The target was small ribosomal subunit protein bS6 from the Bacteroidota/Chlorobiota group: MAQKYQYELTYVISGVVKQNQVDDIVRKVNHLIESNDGDVLEVDEWGNQRLAYEIDRKRSGYYVNMYFQAPGELVPRLERELDINDDVLRYLTLRMDAKMRRHYEQRKKRRAQEAAEEEAADESDEE

The starting binder was a nanobody: QVQLQESGGGLVQAGGSLRLSCAASGRTEDIKAMGWFRQAPGKEREFVATVNLLLGIPVYADFVKGRFTLSRDNAKNMVYLQMNSLKPEDTAVYYCGAGPLLLLNPNNAEDAYWGQGTQVTVSS

In silico complex, binder last:
């Protein structure tokens, strides 16, 4: 079986493209990962944020942060696709080390605990 | 494992300026992002400005509107927040945050390391 690694990817889409173009880019990234023996674990579309500096004459960017597992040979192909897309201003892919993976897993566990506690509190509020 | 020390808060009149500093110490090799959040009395903590230390592009909340500038000194593991044109609604405790994941944003703020905070009070 091919060795898979866990990655964190942040990419910034030009803030001047329309939401349907953003959605197309996000869908392409997710599809590329999943069609190449990868698994998308979580996608956090943070949305448009004001940039400190103009990048390609843009002052805002649509931030997407995500986590996935994949064979290592996927990453160069994914980065090639991001490089050639004129609407992607910046990106960074990092293979998660043990500390990053532990932090990510602790975050997932805490969110699951908070969801369970919120559900229990709603049931106890005389419903 | 990571300690954050804020400084530079204080009392200032509306229209004035303050410069906040944050020094990171401890296991700083684990930090991928740093930034500032703030919390006013009776309100939730809100994002102000963050930067990914590898990408180096700071981002700001909409309410900043060019008034604040986030900068960093990688050699000293320092980030700064230059706050200009301050308004009474900027009154809050400002917290420095740092984390091991690439992005520090409102969705993962609870997972970051935080300093004790520094009070900024803007009088009208």
């Amino acid at each position: 079986m091919a060795q898979k690694y866990q990655y964190e990817l942040t990419y910034v889409i030009s803030g001047v493209v329309k939401q349907n173009q953003v959605d197309d880019i996000v869908r392409k990234v997710n599809h590329l990962i999943e069609s190449n023996d990868g698994d998308v674990l979580e996608v956090d579309e943070w949305g448009n944020q004001r940039l400190a500096y103009e990048i390609d004459r843009k002052r805002s960017g649509y931030y997407v942060n995500m986590y996935f597992q994949a064979p290592g040979e996927l990453v160069p192909r994914l980065e090639r696709e991001l490089d050639i897309n004129d609407d992607v201003l910046r990106y960074l892919t990092l293979r998660m080390d043990a500390k990053m993976r532990r932090h990510y897993e602790q975050r997932k566990k805490r969110r699951a605990q908070e969801a369970a506690e919120e559900e229990a509190a709603d049931e106890s509020d005389e419903e | 494992q990571v300690q954050l020390q804020e400084s530079g808060g204080g009392l200032v009149q509306a229209g004035g300026s303050l410069r906040l500093s944050c020094a990171a110490s401890g296991r700083t090799e684990d930090i991928k992002a740093m930034g500032w959040f703030r919390q006013a009395p009776g309100k939730e903590r809100e994002f102000v400005a963050t930067v990914n230390l590898l990408l180096g592009i700071p981002v700001y909340a909409d309410f900043v509107k060019g008034r604040f500038t986030l900068s960093r000194d990688n050699a000293k593991n320092m980030v700064y927040l230059q706050m200009n044109s301050l308004k009474p609604e900027d009154t809050a405790v400002y917290y420095c945050g740092a984390g091991p994941l690439l992005l520090l944003n409102p969705n993962n703020a609870e997972d970051a390391y935080w300093g004790q905070g520094t009070q900024v009070t803007v009088s009208s």

The site covered a β-sheet face of the target (including E8, T10, W46, Y63, L92 and L94), the loop around A52, and a helix carrying K99, H103 and several arginines. The nanobody's CDR2 and adjoining framework paired with the backbone of target R50 and A52, CDR3 lay across sheet and helix, and CDR1 reached target K99. Numbering is sequential along each chain and follows no antibody scheme. All structures and binding changes here were computed, not measured.

The first candidate was G56D, in CDR2. Computed binding went up. Glycine had made no steady contact, whereas the aspartate formed a backbone hydrogen bond with target Y53, and binder I57 settled against target L51. Replacing a flexible glycine may have steadied this turn. The candidate became the current lead.

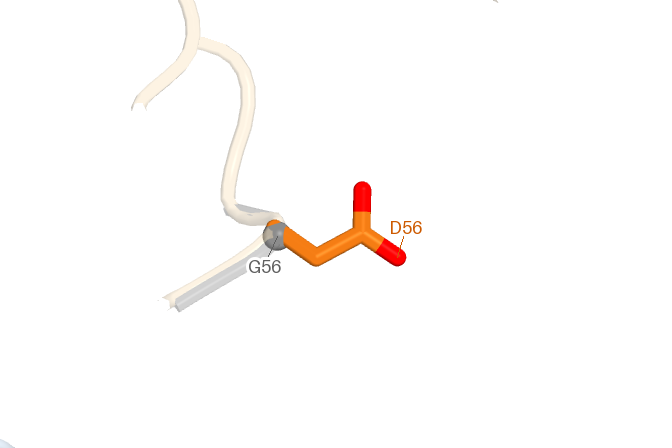
G56D is shown with the old side chain gray and the new one orange; target residues, blue in close-ups, are too distant to be drawn here. These views use one predicted model apiece and draw its polar contacts as dashes; only those that persist from model to model count as bonds in the text.

L102S, in CDR3, brought a large predicted loss. Leucine had rested on target E8, L92 and L94, with a backbone hydrogen bond to E8. The variant could not be placed reliably, so it is only an inference that serine was too small to cover this patch.

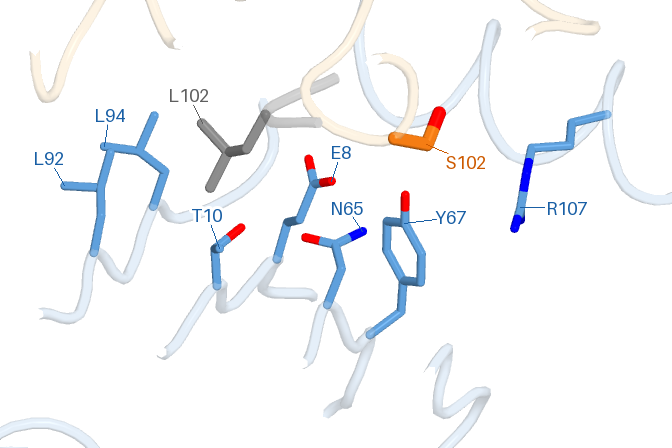
L102S is laid onto the earlier pose, among target E8, T10, N65, Y67, L92, L94 and R107.

At the next position, L103I was computed to be favorable and joined the current lead. Isoleucine kept leucine's contacts with target W46 and N65 and added Y63. Binder L102 gained target L9 and T10, although binder L101 gave up E8, Y67 and M100. The β-branched shape probably seated this part of CDR3 better on the sheet.

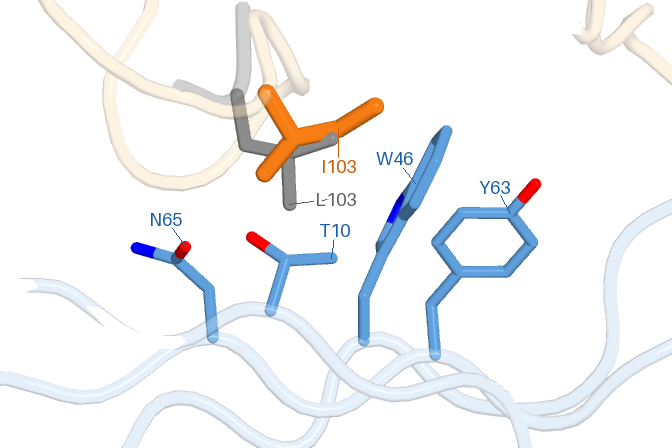
L103I is shown with target T10, W46, Y63 and N65.

With N105F, also in CDR3, computed binding went down sharply. Phenylalanine still touched target W46 but lacked asparagine's hydrogen bond to target D44. Binder F47 and T50 came off W46, and binder Y60 lost its backbone pairing with target R50, suggesting that the bulky ring displaced its neighbors.

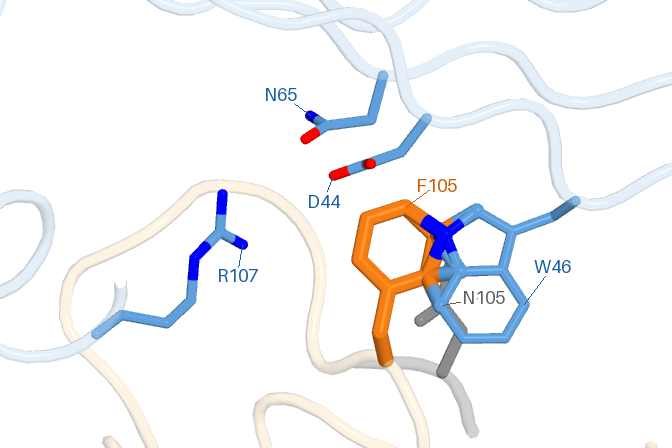
N105F appears beside target D44, W46, N65 and R107.

The CDR2 swap L55I made a poorer predicted binder. Both isomers lay against target L92, but binder I57 lost contact with target R90. Branching nearer the backbone may have nudged the loop out of position.

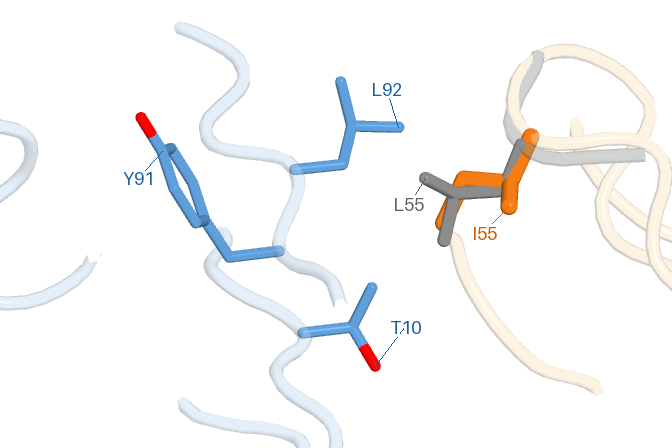
L55I is shown with target T10, Y91 and L92.

L101W, in CDR3, was predicted to be harmful. Leucine had leaned on target H103, while tryptophan only grazed target E8, Y67 and R107. Binder Y113 picked up H103, but binder D111 lost its backbone hydrogen bond there. The larger ring apparently found no snug place.

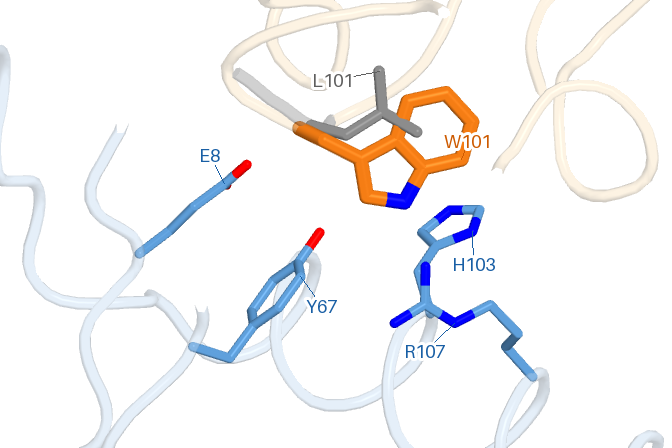
L101W appears among target E8, Y67, H103 and R107.

N105D was computed to be strongly unfavorable. Asparagine had engaged target D44 and W46, whereas aspartate lay against target R107 and formed a salt bridge with R111. Binder T50 and V59 also left W46. Repulsion from D44 plausibly drove a shift that the new salt bridge could not repay.

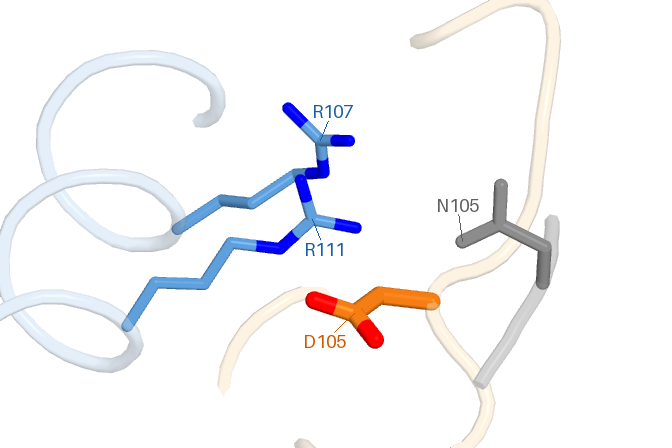
N105D is shown with target R107 and R111, the old binder laid onto the new pose.

Back in CDR2, P58T gave a predicted loss. Threonine preserved proline's packing and backbone pairing with target A52, yet binder I57 slipped off target Y53 and binder L54 off target L94. Proline's rigid ring may have held these neighbors in place.

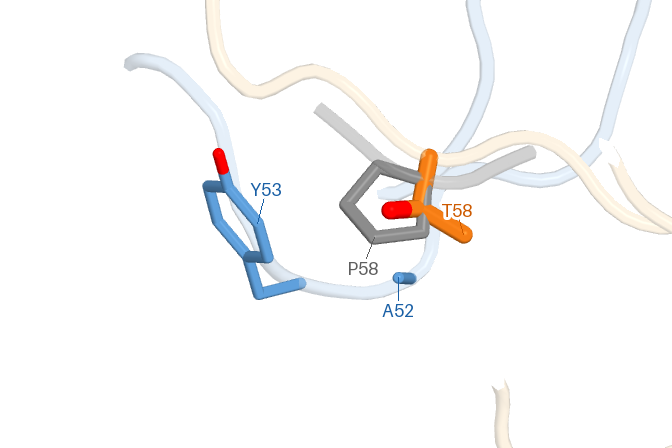
P58T appears beside target A52 and Y53.

At the same position, P58Q made a much poorer predicted binder. Glutamine merely brushed target L51, A52 and Y63, and the backbone pairing with A52 disappeared. Binder D56 and I57 both lost target Y53, again consistent with proline shaping the loop.

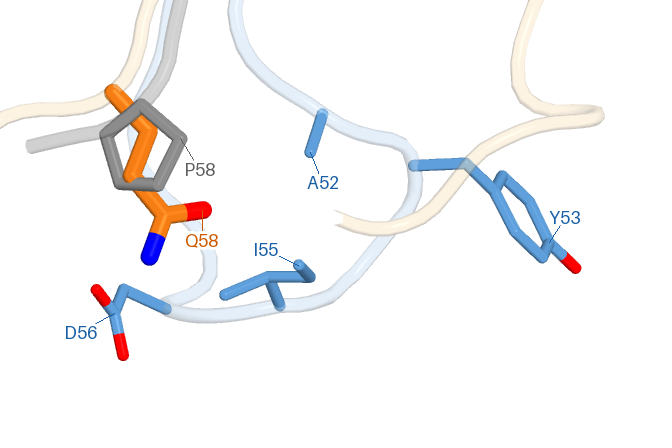
P58Q is shown with the target's A52, Y53, I55 and D56.

P100V, in CDR3, was predicted to be helpful. Proline had touched target H103, and valine reached M100 as well. Binder L101 regained target Y67 and M100, though some contacts with the sheet lapsed elsewhere. Better hydrophobic coverage of the helix was a likely reason, and the swap entered the current lead.

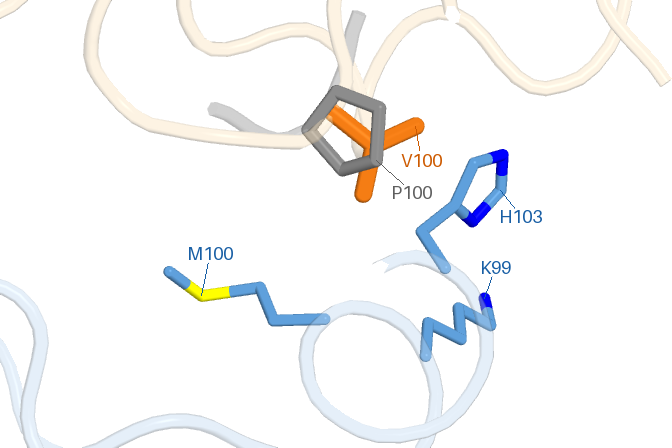
P100V appears with target K99, M100 and H103.

N105S left computed binding about the same and was not carried forward. Serine stayed against target W46 without asparagine's hydrogen bond to D44. That bond therefore seemed dispensable, pointing to bulk and charge as the trouble with phenylalanine and aspartate.

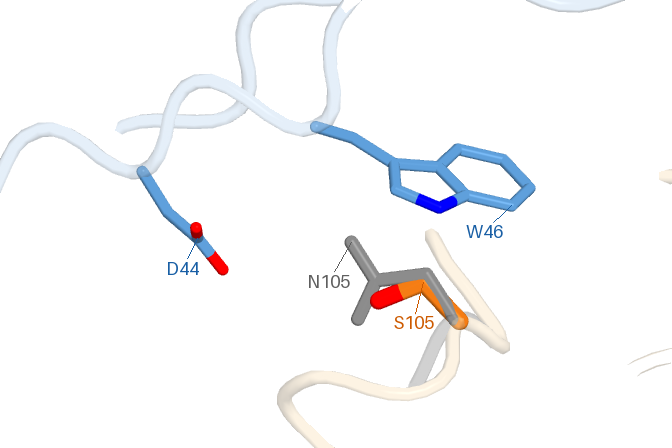
N105S is shown beside target D44 and W46.

Under L55N, computed binding went far down. Asparagine scarcely reached target L92, which leucine had covered. Binder D56 lost its bond to target Y53, and binder I57 came away from target L51 and I55. A polar amide presumably made a weak anchor for CDR2 on this nonpolar spot.

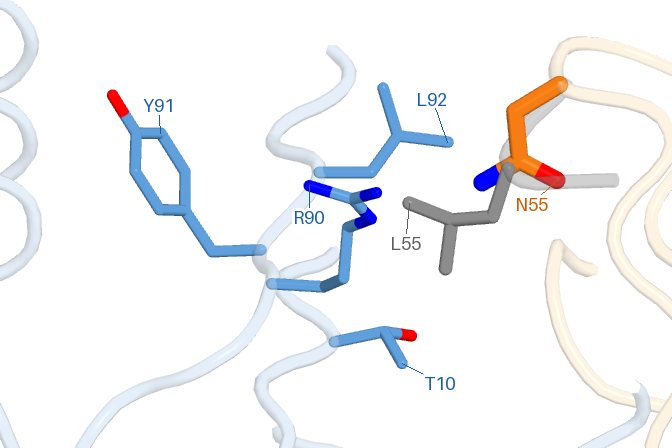
L55N appears with target T10, R90, Y91 and L92.

The candidate L55V/L102P/Y113F, spanning CDR2 and CDR3, produced a large predicted loss. Valine still met target L92, while F113 lacked tyrosine's faint contact with target H103. Proline, which has no backbone NH, lost the hydrogen bond to target E8 and traded L92 for M100. That may have mattered, but no single swap could be blamed.

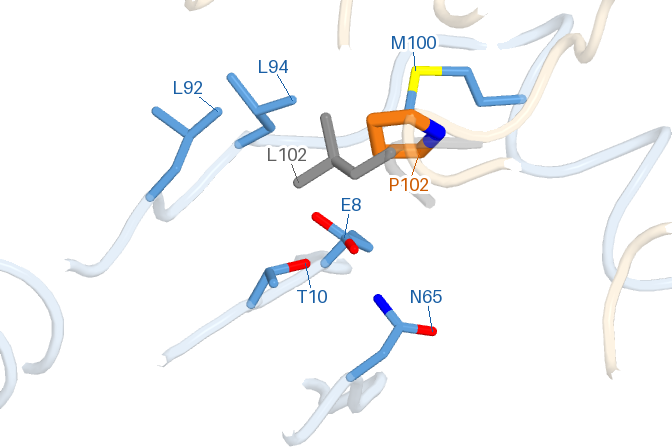
L102P is shown among target E8, T10, N65, L92, L94 and M100.

D111W, in CDR3, was predicted to be very harmful. Aspartate had lain against target R107 and formed a salt bridge with R110, whereas tryptophan found no lasting partner. Binder P58 and Y60 also lost their backbone pairing with the target, so removing this charge anchor may have disturbed the whole pose.

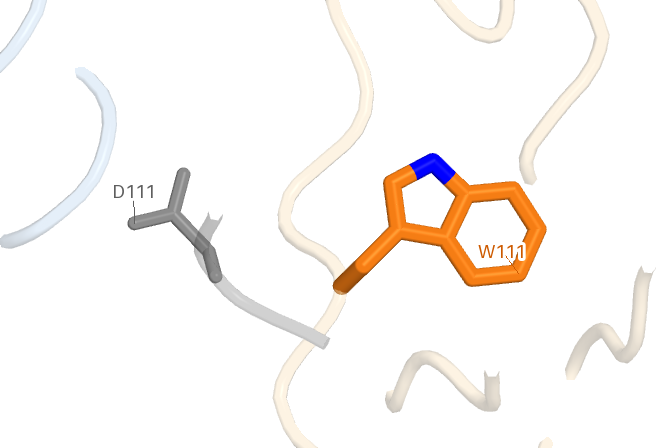
D111W is shown with the old binder laid onto the new pose and no target residue near enough to draw.

L102N was predicted to be harmless but brought no clear gain, so the current lead kept leucine. Asparagine retained the packing and backbone bond to target E8, and exchanged contacts with L92 and L94 for a hydrogen bond to target T10. That bond perhaps compensated in a way the shorter serine could not.

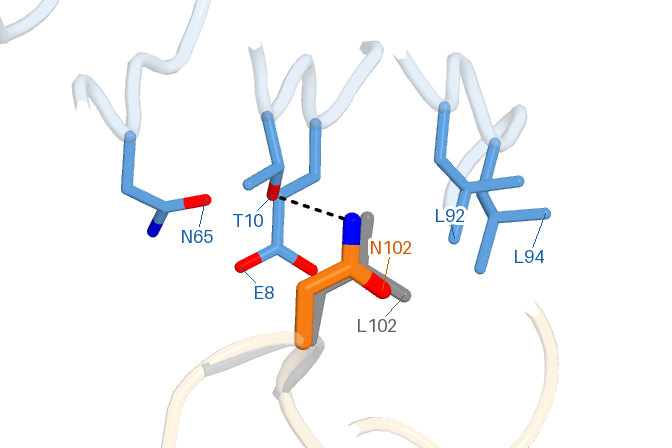
L102N appears with target E8, T10, N65, L92 and L94.

In CDR1, D30L was computed to be unfavorable. Leucine still lay along target K99 but could not replace aspartate's salt bridge to it. The charge pairing seemed to be worth more than added hydrocarbon.

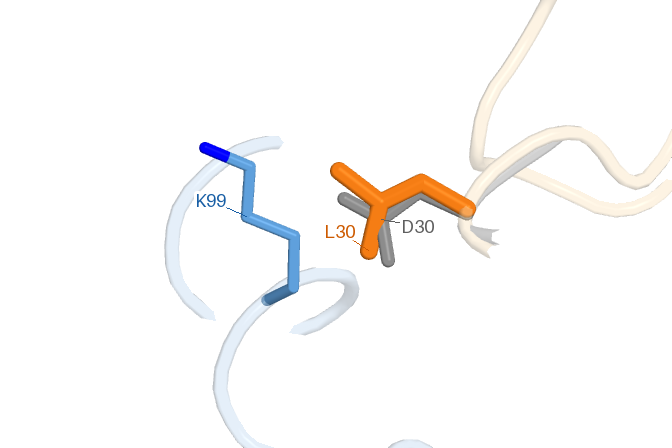
D30L is shown beside target K99.

G99D/N107G/E110H, all in CDR3, gave a predicted gain and became the current lead. Binder D99 hydrogen-bonded to target H103, where glycine had had no stable contact. Binder H110 packed against and hydrogen-bonded to target R110, which glutamate had only skimmed. Binder G107 gave up asparagine's bonds to target D44 and R111. The new helix contacts may have outweighed that cost, but none of these swaps was tested alone.

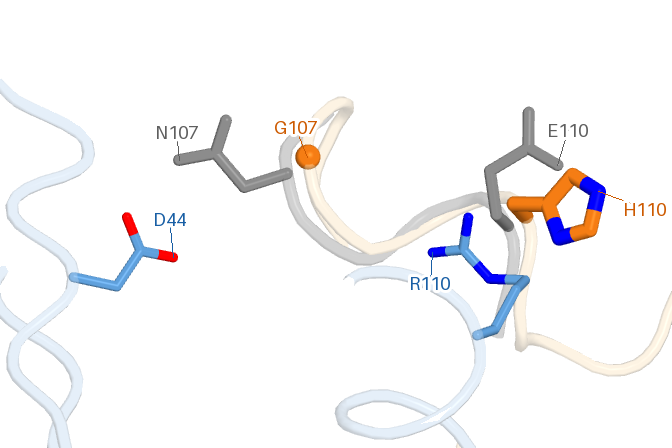
N107G and E110H are shown with target D44 and R110.

The best design overall, a far better predicted binder than the start, carried G56D/G99D/P100V/L103I/N107G/E110H: QVQLQESGGGLVQAGGSLRLSCAASGRTEDIKAMGWFRQAPGKEREFVATVNLLLDIPVYADFVKGRFTLSRDNAKNMVYLQMNSLKPEDTAVYYCGADVLLILNPGNAHDAYWGQGTQVTVSS

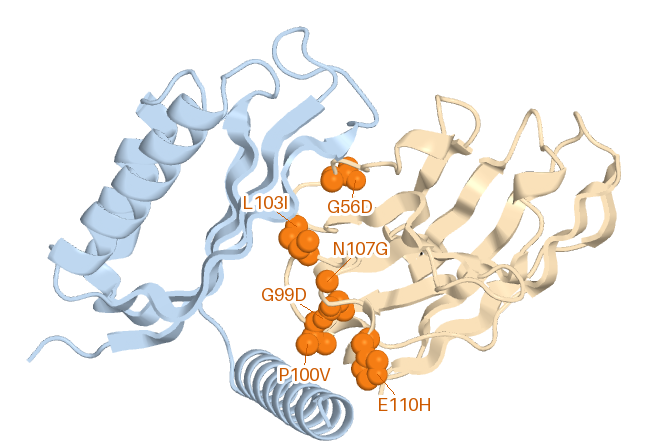
The final complex is shown with the target pale blue, the binder pale orange and the side chains that differ from the start as orange spheres.

Taken together, the predictions favored a hydrophobic center on the target's sheet, flanked by backbone pairing on one side and polar contacts with the helix on the other. In CDR2 they preferred leucine at 55 against target L92, aspartate over glycine at 56, and proline at 58, which with binder Y60 paired along target A52 and R50. In CDR3 they preferred medium-sized aliphatic residues: V100 and L101 against the helix, and I103 beside target W46 and Y63. Binder position 102 accepted leucine or asparagine, both keeping the backbone bond to target E8, and position 105 suited a small, neutral, polar residue.

Along the basic helix, the predictions favored aspartates at binder positions 30 and 111, facing target K99 and R110, and binder D99, G107 and H110 as a set. They argued against large aromatics at binder positions 101, 105 and 111, a negative charge at 105 near target D44, serine at 102, and the tested replacements for L55 and P58, even one as conservative as isoleucine for leucine.